The starting design is a nanobody (VHH) against the phosphocarrier protein HPr from Bacillota, and it sits on a largely helical face of that target.

HPr sequence: MVEKNVTIKNETGLHARPAASLVQFVKKFDESIEIILDNKVADAKSIFNVMSLGISKGTEVTLRVDGENEEKTLEEVFNFIENLAD

Starting nanobody: EVQLVESGGGLVQPGGSLRLSCAASGFTFSDYDMSWVRQAPGKGLEWIGRIDTRGRAFYNPSLQSLVTISRDNSKNTLYLQMNSLRAEDTATYYCAREDVSDEYLRIYWGQGTTVTVSS

Co-folded model of the target and the binder:
């Protein structure tokens, strides 16, 4: 299991369209991928779990990946989140 | 076209139980993970849980003791069993397909069924 903090930079945060893009991207990975805000943990493969976090621009979250290729998957998902568009 | 129709909502007393259903059509139901979410008046979305194609359910830890998600792939139906209901469980409950349309980033969810917990 590996973790890394990432700040949400796009204007709308992880709402409908950016959340949908992230979920679509992460479903290709076999690893468990989670987004953590405070006490809430969301499965990044669940669009409704992600949207329920209510994440806005400037929010720092923890990206957690657990699985066989966890370090590579963490890097790929981290880069995707850093380059999210609205 | 994908349709998700929730039913089974209504008025229930505190401590009561309720089973919600979601009828799915327009897609191969057995191929998709499904979720239940809810939205209380004046609140944001709260994810209840997800069930995979093999029937394994994963729950929001804060709700895990109160809810059971199941599916019947032969009937294209998703279920939410709720027990020991409280006033704070008053919400609109939505059935959702756990994917995003590739072409338009479309999110698939129903119009919801309303549950009111009141004495």
């Amino acid at each position: 299991m590996v973790e890394k903090n990432v700040t949400i930079k796009n204007e709308t945060g992880l709402h409908a369209r950016p959340a949908a893009s992230l979920v679509q991207f992460v479903k290709k990975f076999d690893e468990s991928i989670e987004i953590i805000l405070d006490n809430k943990v969301a499965d990044a493969k669940s669009i409704f779990n992600v949207m329920s976090l209510g994440i806005s621009k400037g929010t720092e979250v923890t990206l957690r990946v657990d699985g066989e290729n966890e370090e590579k998957t963490l890097e790929e998902v981290f880069n995707f989140i850093e380059n999210l568009a609205d | 076209e994908v349709q998700l129709v929730e039913s089974g909502g209504g008025l229930v007393q505190p401590g009561g139980s309720l089973r919600l259903s979601c009828a799915a059509s327009g897609f191969t139901f057995s191929d998709y993970d499904m979720s239940w979410v809810r939205q209380a008046p004046g609140k944001g979305l709260e994810w209840i849980g997800r069930i995979d194609t093999r029937g394994r359910a994963f729950y929001n830890p804060s709700l895990q003791s109160l809810v059971t998600i199941s599916r019947d792939n032969s009937k294209n139906t998703l279920y939410l069993q709720m027990n020991s209901l409280r006033a704070e469980d008053t919400a609109t409950y939505y059935c959702a397909r756990e994917d995003v349309s590739d072409e338009y980033l479309r999110i698939y969810w129903g119009q919801g069924t309303t549950v009111t917990v009141s004495s």

All structures and changes in binding described here are predicted, not measured. Numbering runs sequentially along each chain, not by an antibody scheme, and mutations are always in the nanobody.

Nanobody framework residues V37, W47 and W109 gather around HPr F48, joined by A96 and I107 from CDR3. Also in CDR3, V100 and L105 lie against the helix carrying HPr A20, while E98 hydrogen-bonds to HPr S46 and the backbone of HPr I47. In CDR2, R50 forms a salt bridge with HPr D43.

The first mutant is L105F, which replaces a leucine resting on HPr A20 and S21. It ranks worse than the parent sequence, the best design so far. No reliable pose emerges, so it is only a guess that the rigid ring fits poorly with the loop as it stands.

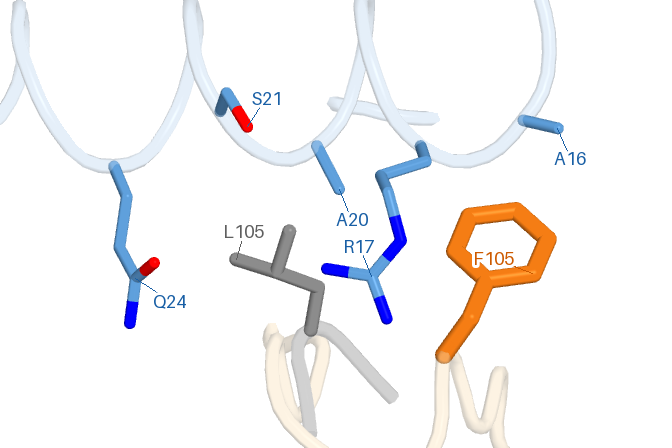
L105F near HPr A20 and S21, with the old side chain in gray, the new one in orange and target residues in blue. The close-ups each come from a single predicted structure, whose polar contacts are dashed; the description keeps to bonds found in a majority of the models.

V100M lengthens a CDR3 side chain nestled among HPr A20, V23 and I47. The modelled interaction gets weaker. The methionine cannot be placed with confidence, but this hydrophobic patch may have room only for something compact.

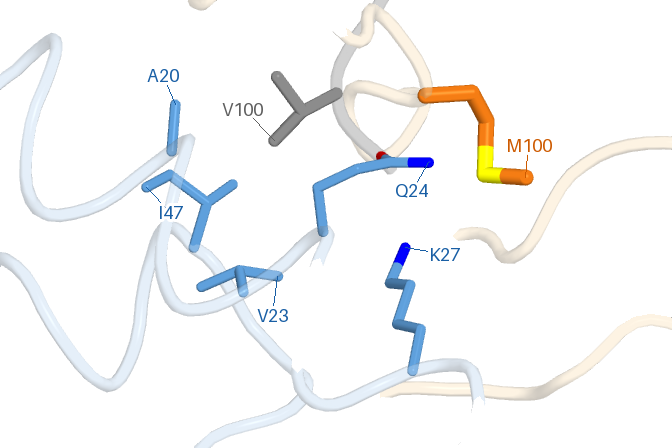
V100M beside HPr A20, V23 and I47.

L105A trims the leucine on HPr A20 and S21 to a methyl group. This mutant ranks worse, and its pose is uncertain. Alanine probably gives up hydrophobic contact with the helix, so neither the smaller nor the larger replacement helps on its own.

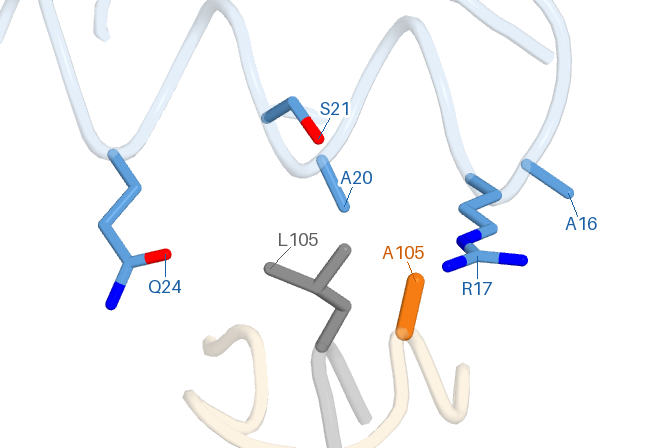
L105A with HPr A16, A20 and S21.

E103Y puts an aromatic ring in place of a CDR3 glutamate that has no lasting contact with HPr. The result is a weaker modelled interaction. There is no dependable pose, and the contacts do not explain the loss.

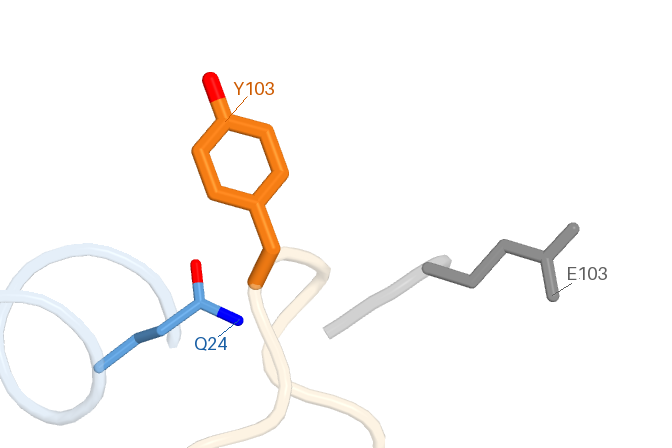
E103Y near HPr Q24, with the mutant laid onto the parent's pose.

Y108M changes a CDR3 tyrosine that only grazes HPr F48. It ranks below the parent sequence and has no well-defined pose. The tyrosine may support the base of the loop, since it has little direct contact to lose.

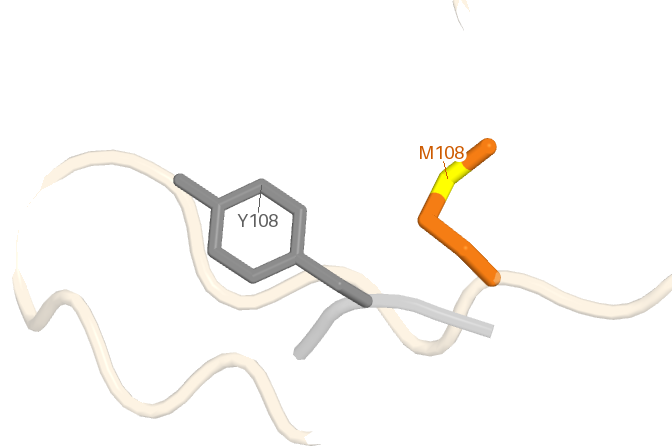
Y108M, with no HPr residue close enough to be drawn.

M34L/S101T/D102Y alters a CDR1 methionine with no steady target contact, a CDR3 serine that brushes HPr Q24, and an aspartate that hydrogen-bonds to that same glutamine. The modelled interaction weakens. The new contacts are unresolved, and the loss cannot be assigned to any one mutation.

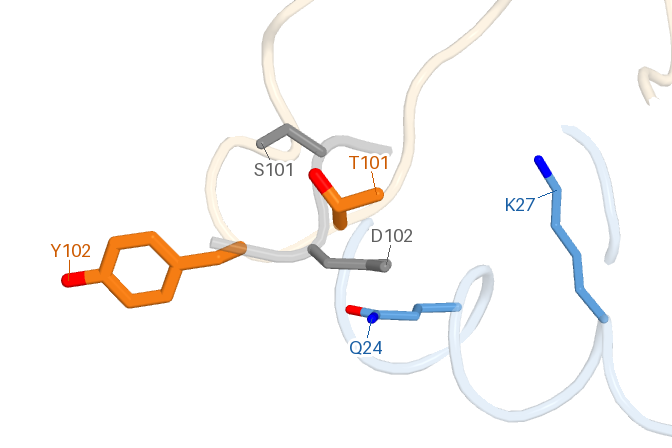
D102Y and S101T near HPr Q24 and K27.

In S35H/R50H/V100F, the old CDR1 serine lightly touches HPr S46, the arginine pairs with HPr D43, and the valine sits among HPr A20, V23 and I47. The mutant ranks worse, without a trustworthy pose. A lost salt bridge and crowding at nanobody position 100 are both plausible causes.

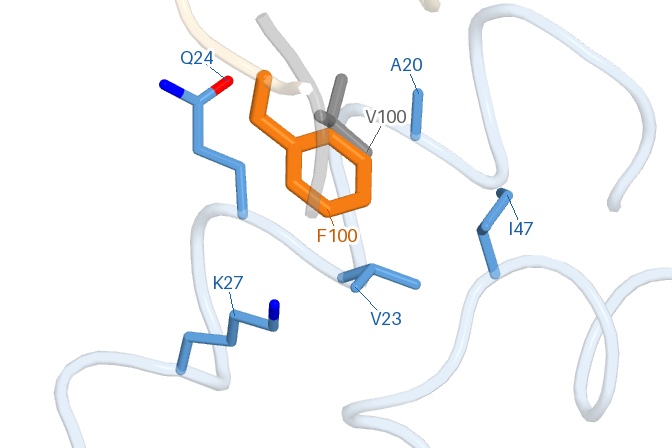
V100F beside HPr A20, V23 and I47.

S101T/D102Y/L105F changes the serine and aspartate next to HPr Q24 along with the leucine on HPr A20 and S21. It ranks far better and replaces the starting design as the parent sequence.

The pose shifts. Nanobody Y102 now lies along HPr S21, Q24 and F25, nanobody F105 reaches HPr A16, A20, I47 and M51, and the new threonine only skims the helix. In the framework, L45 gains contact with HPr F48, and W47 meets HPr D43 and hydrogen-bonds to HPr S46. Nanobody A96 leaves HPr F48, and nanobody I107 leaves HPr A16. L105F ranks worse alone, as does S101T/D102Y in company with M34L, so the mutations appear to depend on one another. Perhaps the two rings can cover their hydrophobic surfaces only when the nanobody settles into this position.

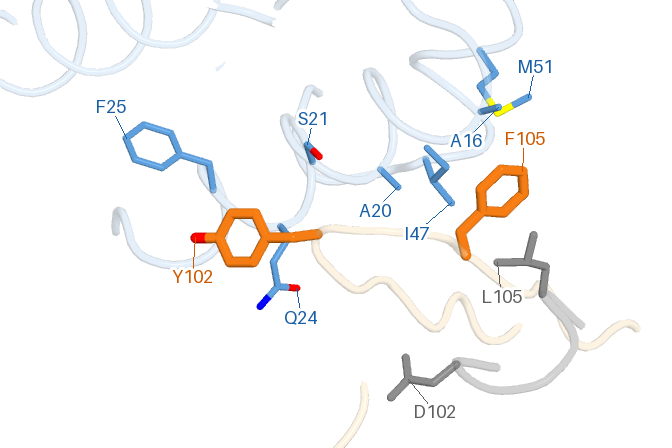
L105F and D102Y among HPr A20, S21, Q24, F25, I47 and M51, with the earlier binder laid onto the mutant's pose.

Y102W/Y104W/F105W enlarges three CDR3 rings: the first on HPr S21, Q24 and F25, the second just reaching HPr A20, and the third on HPr A16, A20, I47 and M51. The modelled interaction gets much weaker. No clear pose is found, and the tryptophans may together be too bulky for this surface.

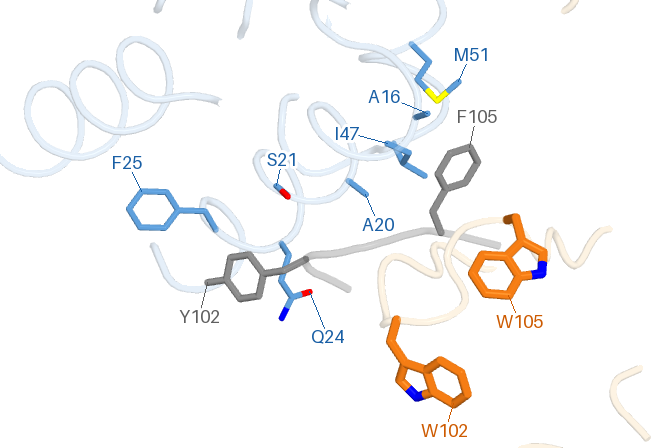
Y102W and F105W near HPr A20, Q24, F25, I47 and M51, with the mutant laid onto the parent's pose.

R50H replaces the arginine that pairs with HPr D43 and also lies against the like-charged HPr K45. It ranks worse. The histidine touches HPr K45 and S46 but makes no salt bridge, and nanobody E98 loses a hydrogen bond to the backbone of HPr F48. These losses seem to outweigh both the relief of charge repulsion and a new salt bridge from nanobody D33 to HPr K27.

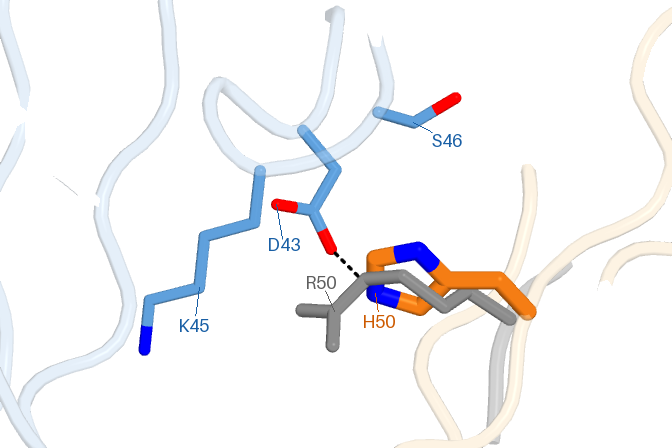
R50H with HPr D43, K45 and S46.

Y102Q exchanges the ring spanning HPr S21, Q24 and F25 for a flexible amide. A much weaker modelled interaction follows. Glutamine keeps only the contact with HPr Q24, and nanobody E98 again loses its bond to the HPr F48 backbone. The broad face of tyrosine probably covers this helix in a way that a narrow polar side chain cannot.

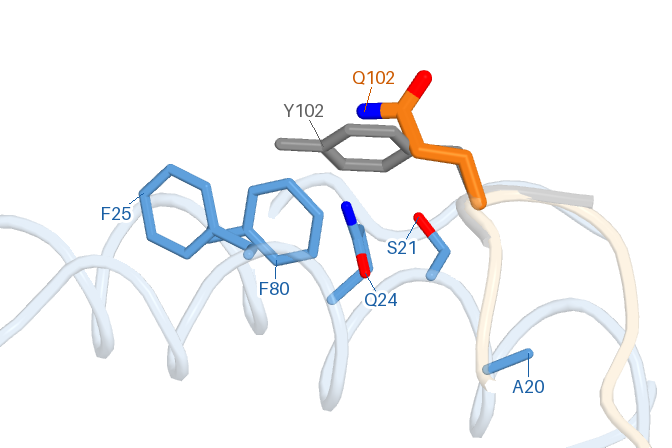
Y102Q beside HPr S21, Q24 and F25.

R54K/Y102G/E103Y changes that same tyrosine, a CDR2 arginine paired with HPr D30, and the glutamate that in this parent pairs with HPr R17. The mutant ranks worse. Lysine keeps the salt bridge, the glycine backbone hydrogen-bonds to HPr Q24, and the new tyrosine leans on HPr R17 without a charge pair. Nanobody E98 loses its bond to the HPr F48 backbone, while nanobody F105 and I107 lose touch with HPr A20 and I47, respectively. CDR3 seems to sit more loosely, though no single mutation can be blamed.

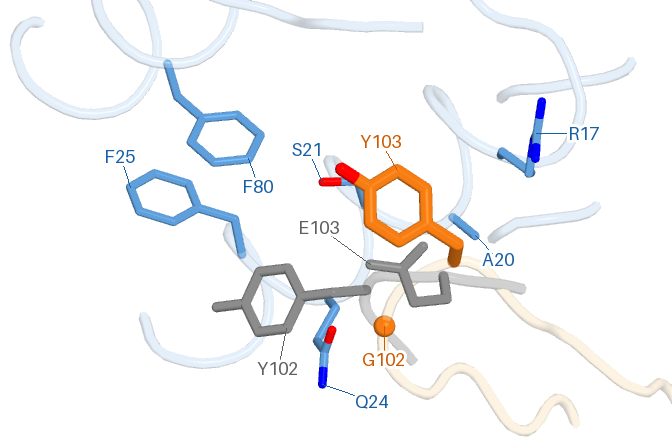
Y102G and E103Y near HPr R17, S21, Q24 and F25.

R54Y/Y102W/I107L acts on the salt bridge to HPr D30, the ring on HPr S21, Q24 and F25, and the isoleucine against HPr I47 and F48. It ranks far worse, and its placement is uncertain. Both mutants carrying Y102W fare badly, which casts suspicion on tryptophan there, but neither isolates it.

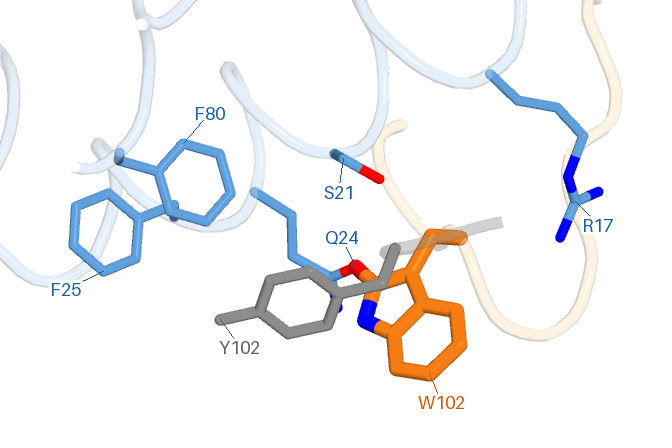
Y102W with HPr S21, Q24 and F25.

M34L alone swaps the CDR1 methionine, which makes no persistent contact with HPr, for a branched side chain of similar size. The modelled interaction gets stronger, and this mutant becomes the parent sequence. Leucine has no steady target contact either, so its contacts do not explain the gain. This position usually points into the nanobody core, where it might help to steady the loops.

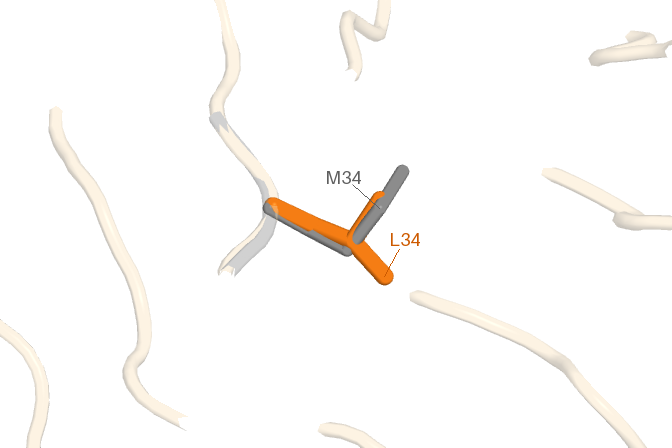
M34L, with no HPr residue within drawing range.

Y102G removes the ring from HPr S21, Q24 and F25, at a residue whose backbone now also hydrogen-bonds to HPr S21. It ranks worse than the new parent sequence. Glycine makes a backbone-to-backbone hydrogen bond with HPr S21, and nanobody E103 adds close contact with HPr R17. These probably make up only in part for the missing ring.

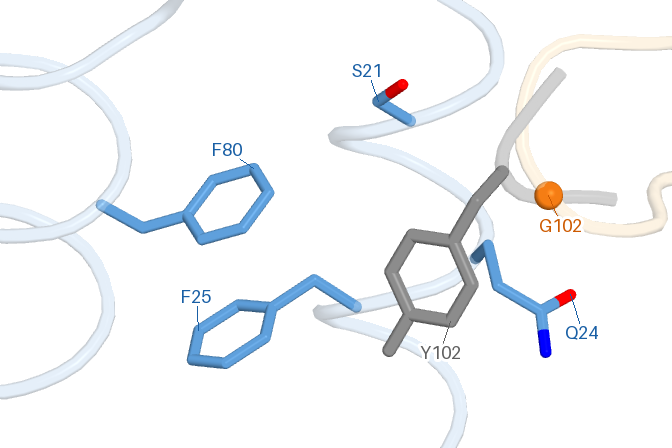
Y102G beside HPr S21, Q24 and F25.

R50Y places a neutral ring where arginine pairs with HPr D43 and rests against HPr K45. The modelled interaction becomes far weaker. Tyrosine touches both residues and hydrogen-bonds to the aspartate, and nanobody D33 gains a salt bridge to HPr K27, but nanobody Y102 loses its backbone bond to HPr S21. Taken with R50H, this suggests that the site needs a positive charge, for which a neutral hydrogen bond is a poor substitute.

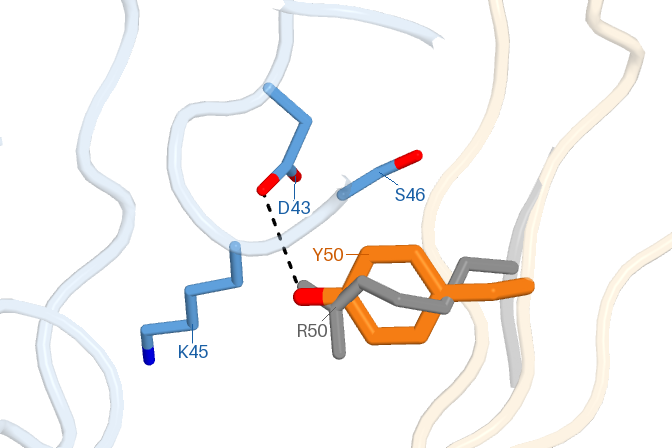
R50Y with HPr D43, K45 and S46.

Y102P puts proline in place of the tyrosine that covers HPr S21, Q24 and F25 and bonds to that serine through its backbone. The mutant ranks far worse. Proline touches only HPr Q24, the backbone bond is gone, and nanobody E103 loses its salt bridge to HPr R17. Proline restricts the backbone and lacks an amide hydrogen, which may be why it costs more than glycine.

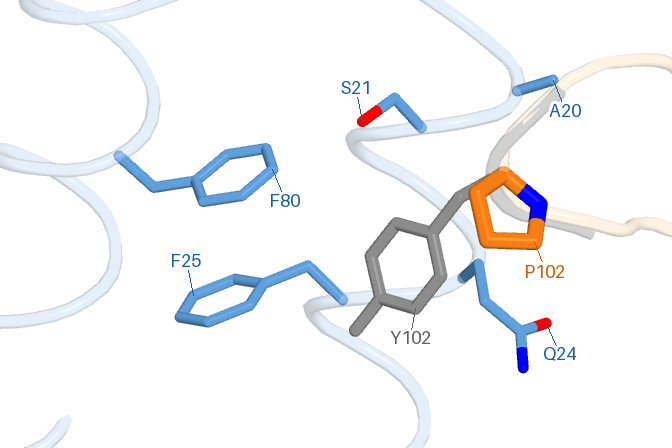
Y102P near HPr S21, Q24 and F25.

R54Y/E103Q/Y104I neutralizes the partners of HPr D30 and R17 and replaces a tyrosine at the edge of HPr A20. The modelled interaction is much weaker. Nanobody Y54 finds no stable contact, while the glutamine lies against HPr R17 and hydrogen-bonds to HPr R17 and S21. The isoleucine still only grazes HPr A20. Nanobody V100 loses contact with HPr Q24, and nanobody Y102 loses its backbone bond to HPr S21. Removing both salt bridges is a likely cause, although the mutations are not tested separately.

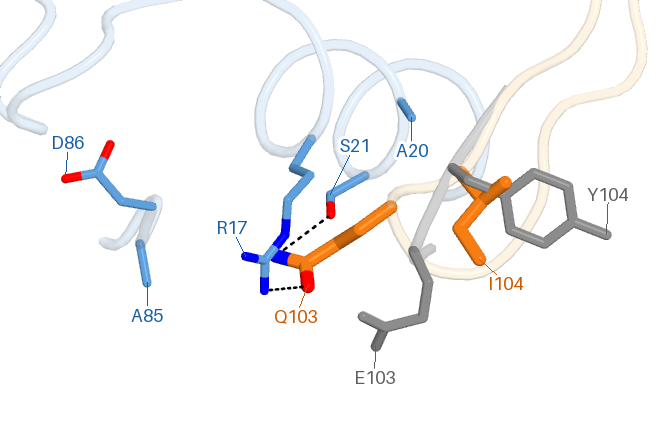
E103Q and Y104I near HPr R17, A20 and S21.

The best design overall is M34L/S101T/D102Y/L105F. It ranks far better than the starting design, and its interface is predicted with confidence.

Final nanobody: EVQLVESGGGLVQPGGSLRLSCAASGFTFSDYDLSWVRQAPGKGLEWIGRIDTRGRAFYNPSLQSLVTISRDNSKNTLYLQMNSLRAEDTATYYCAREDVTYEYFRIYWGQGTTVTVSS

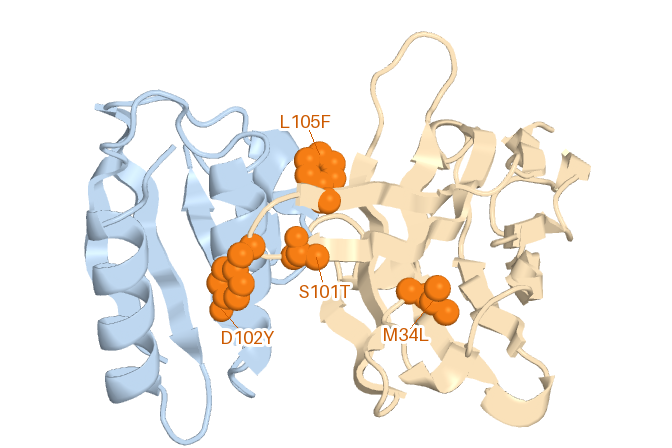
The whole final complex, with HPr in pale blue, the nanobody in pale orange and the side chains that differ from the start as orange spheres.

The predictions favor a binder that surrounds HPr I47 and F48 with hydrophobic side chains. Here nanobody V37, L45, W47, I107 and W109 do this, while nanobody E98 hydrogen-bonds to HPr S46 and the adjoining backbone. Support for these positions comes from the modelled contacts, as none is mutated alone. Along the neighboring helix, the predictions favor a compact valine at nanobody position 100, with tyrosine at 102 and phenylalanine at 105 introduced together and accompanied by threonine at 101. Away from the contact surface, they prefer leucine to methionine at nanobody position 34.

Around this core they favor complementary charges, most clearly nanobody R50 opposite HPr D43. Nanobody R54 and R56 opposite HPr D30, and nanobody E103 opposite HPr R17, fit the same pattern on less direct evidence. In the nanobody, the predictions argue against histidine or tyrosine at 50, larger side chains at 100, glutamine, glycine or proline at 102, and several new tryptophans at once in CDR3. They also caution against discarding a mutation after one test, since L105F ranks worse alone yet belongs to the best-ranked design.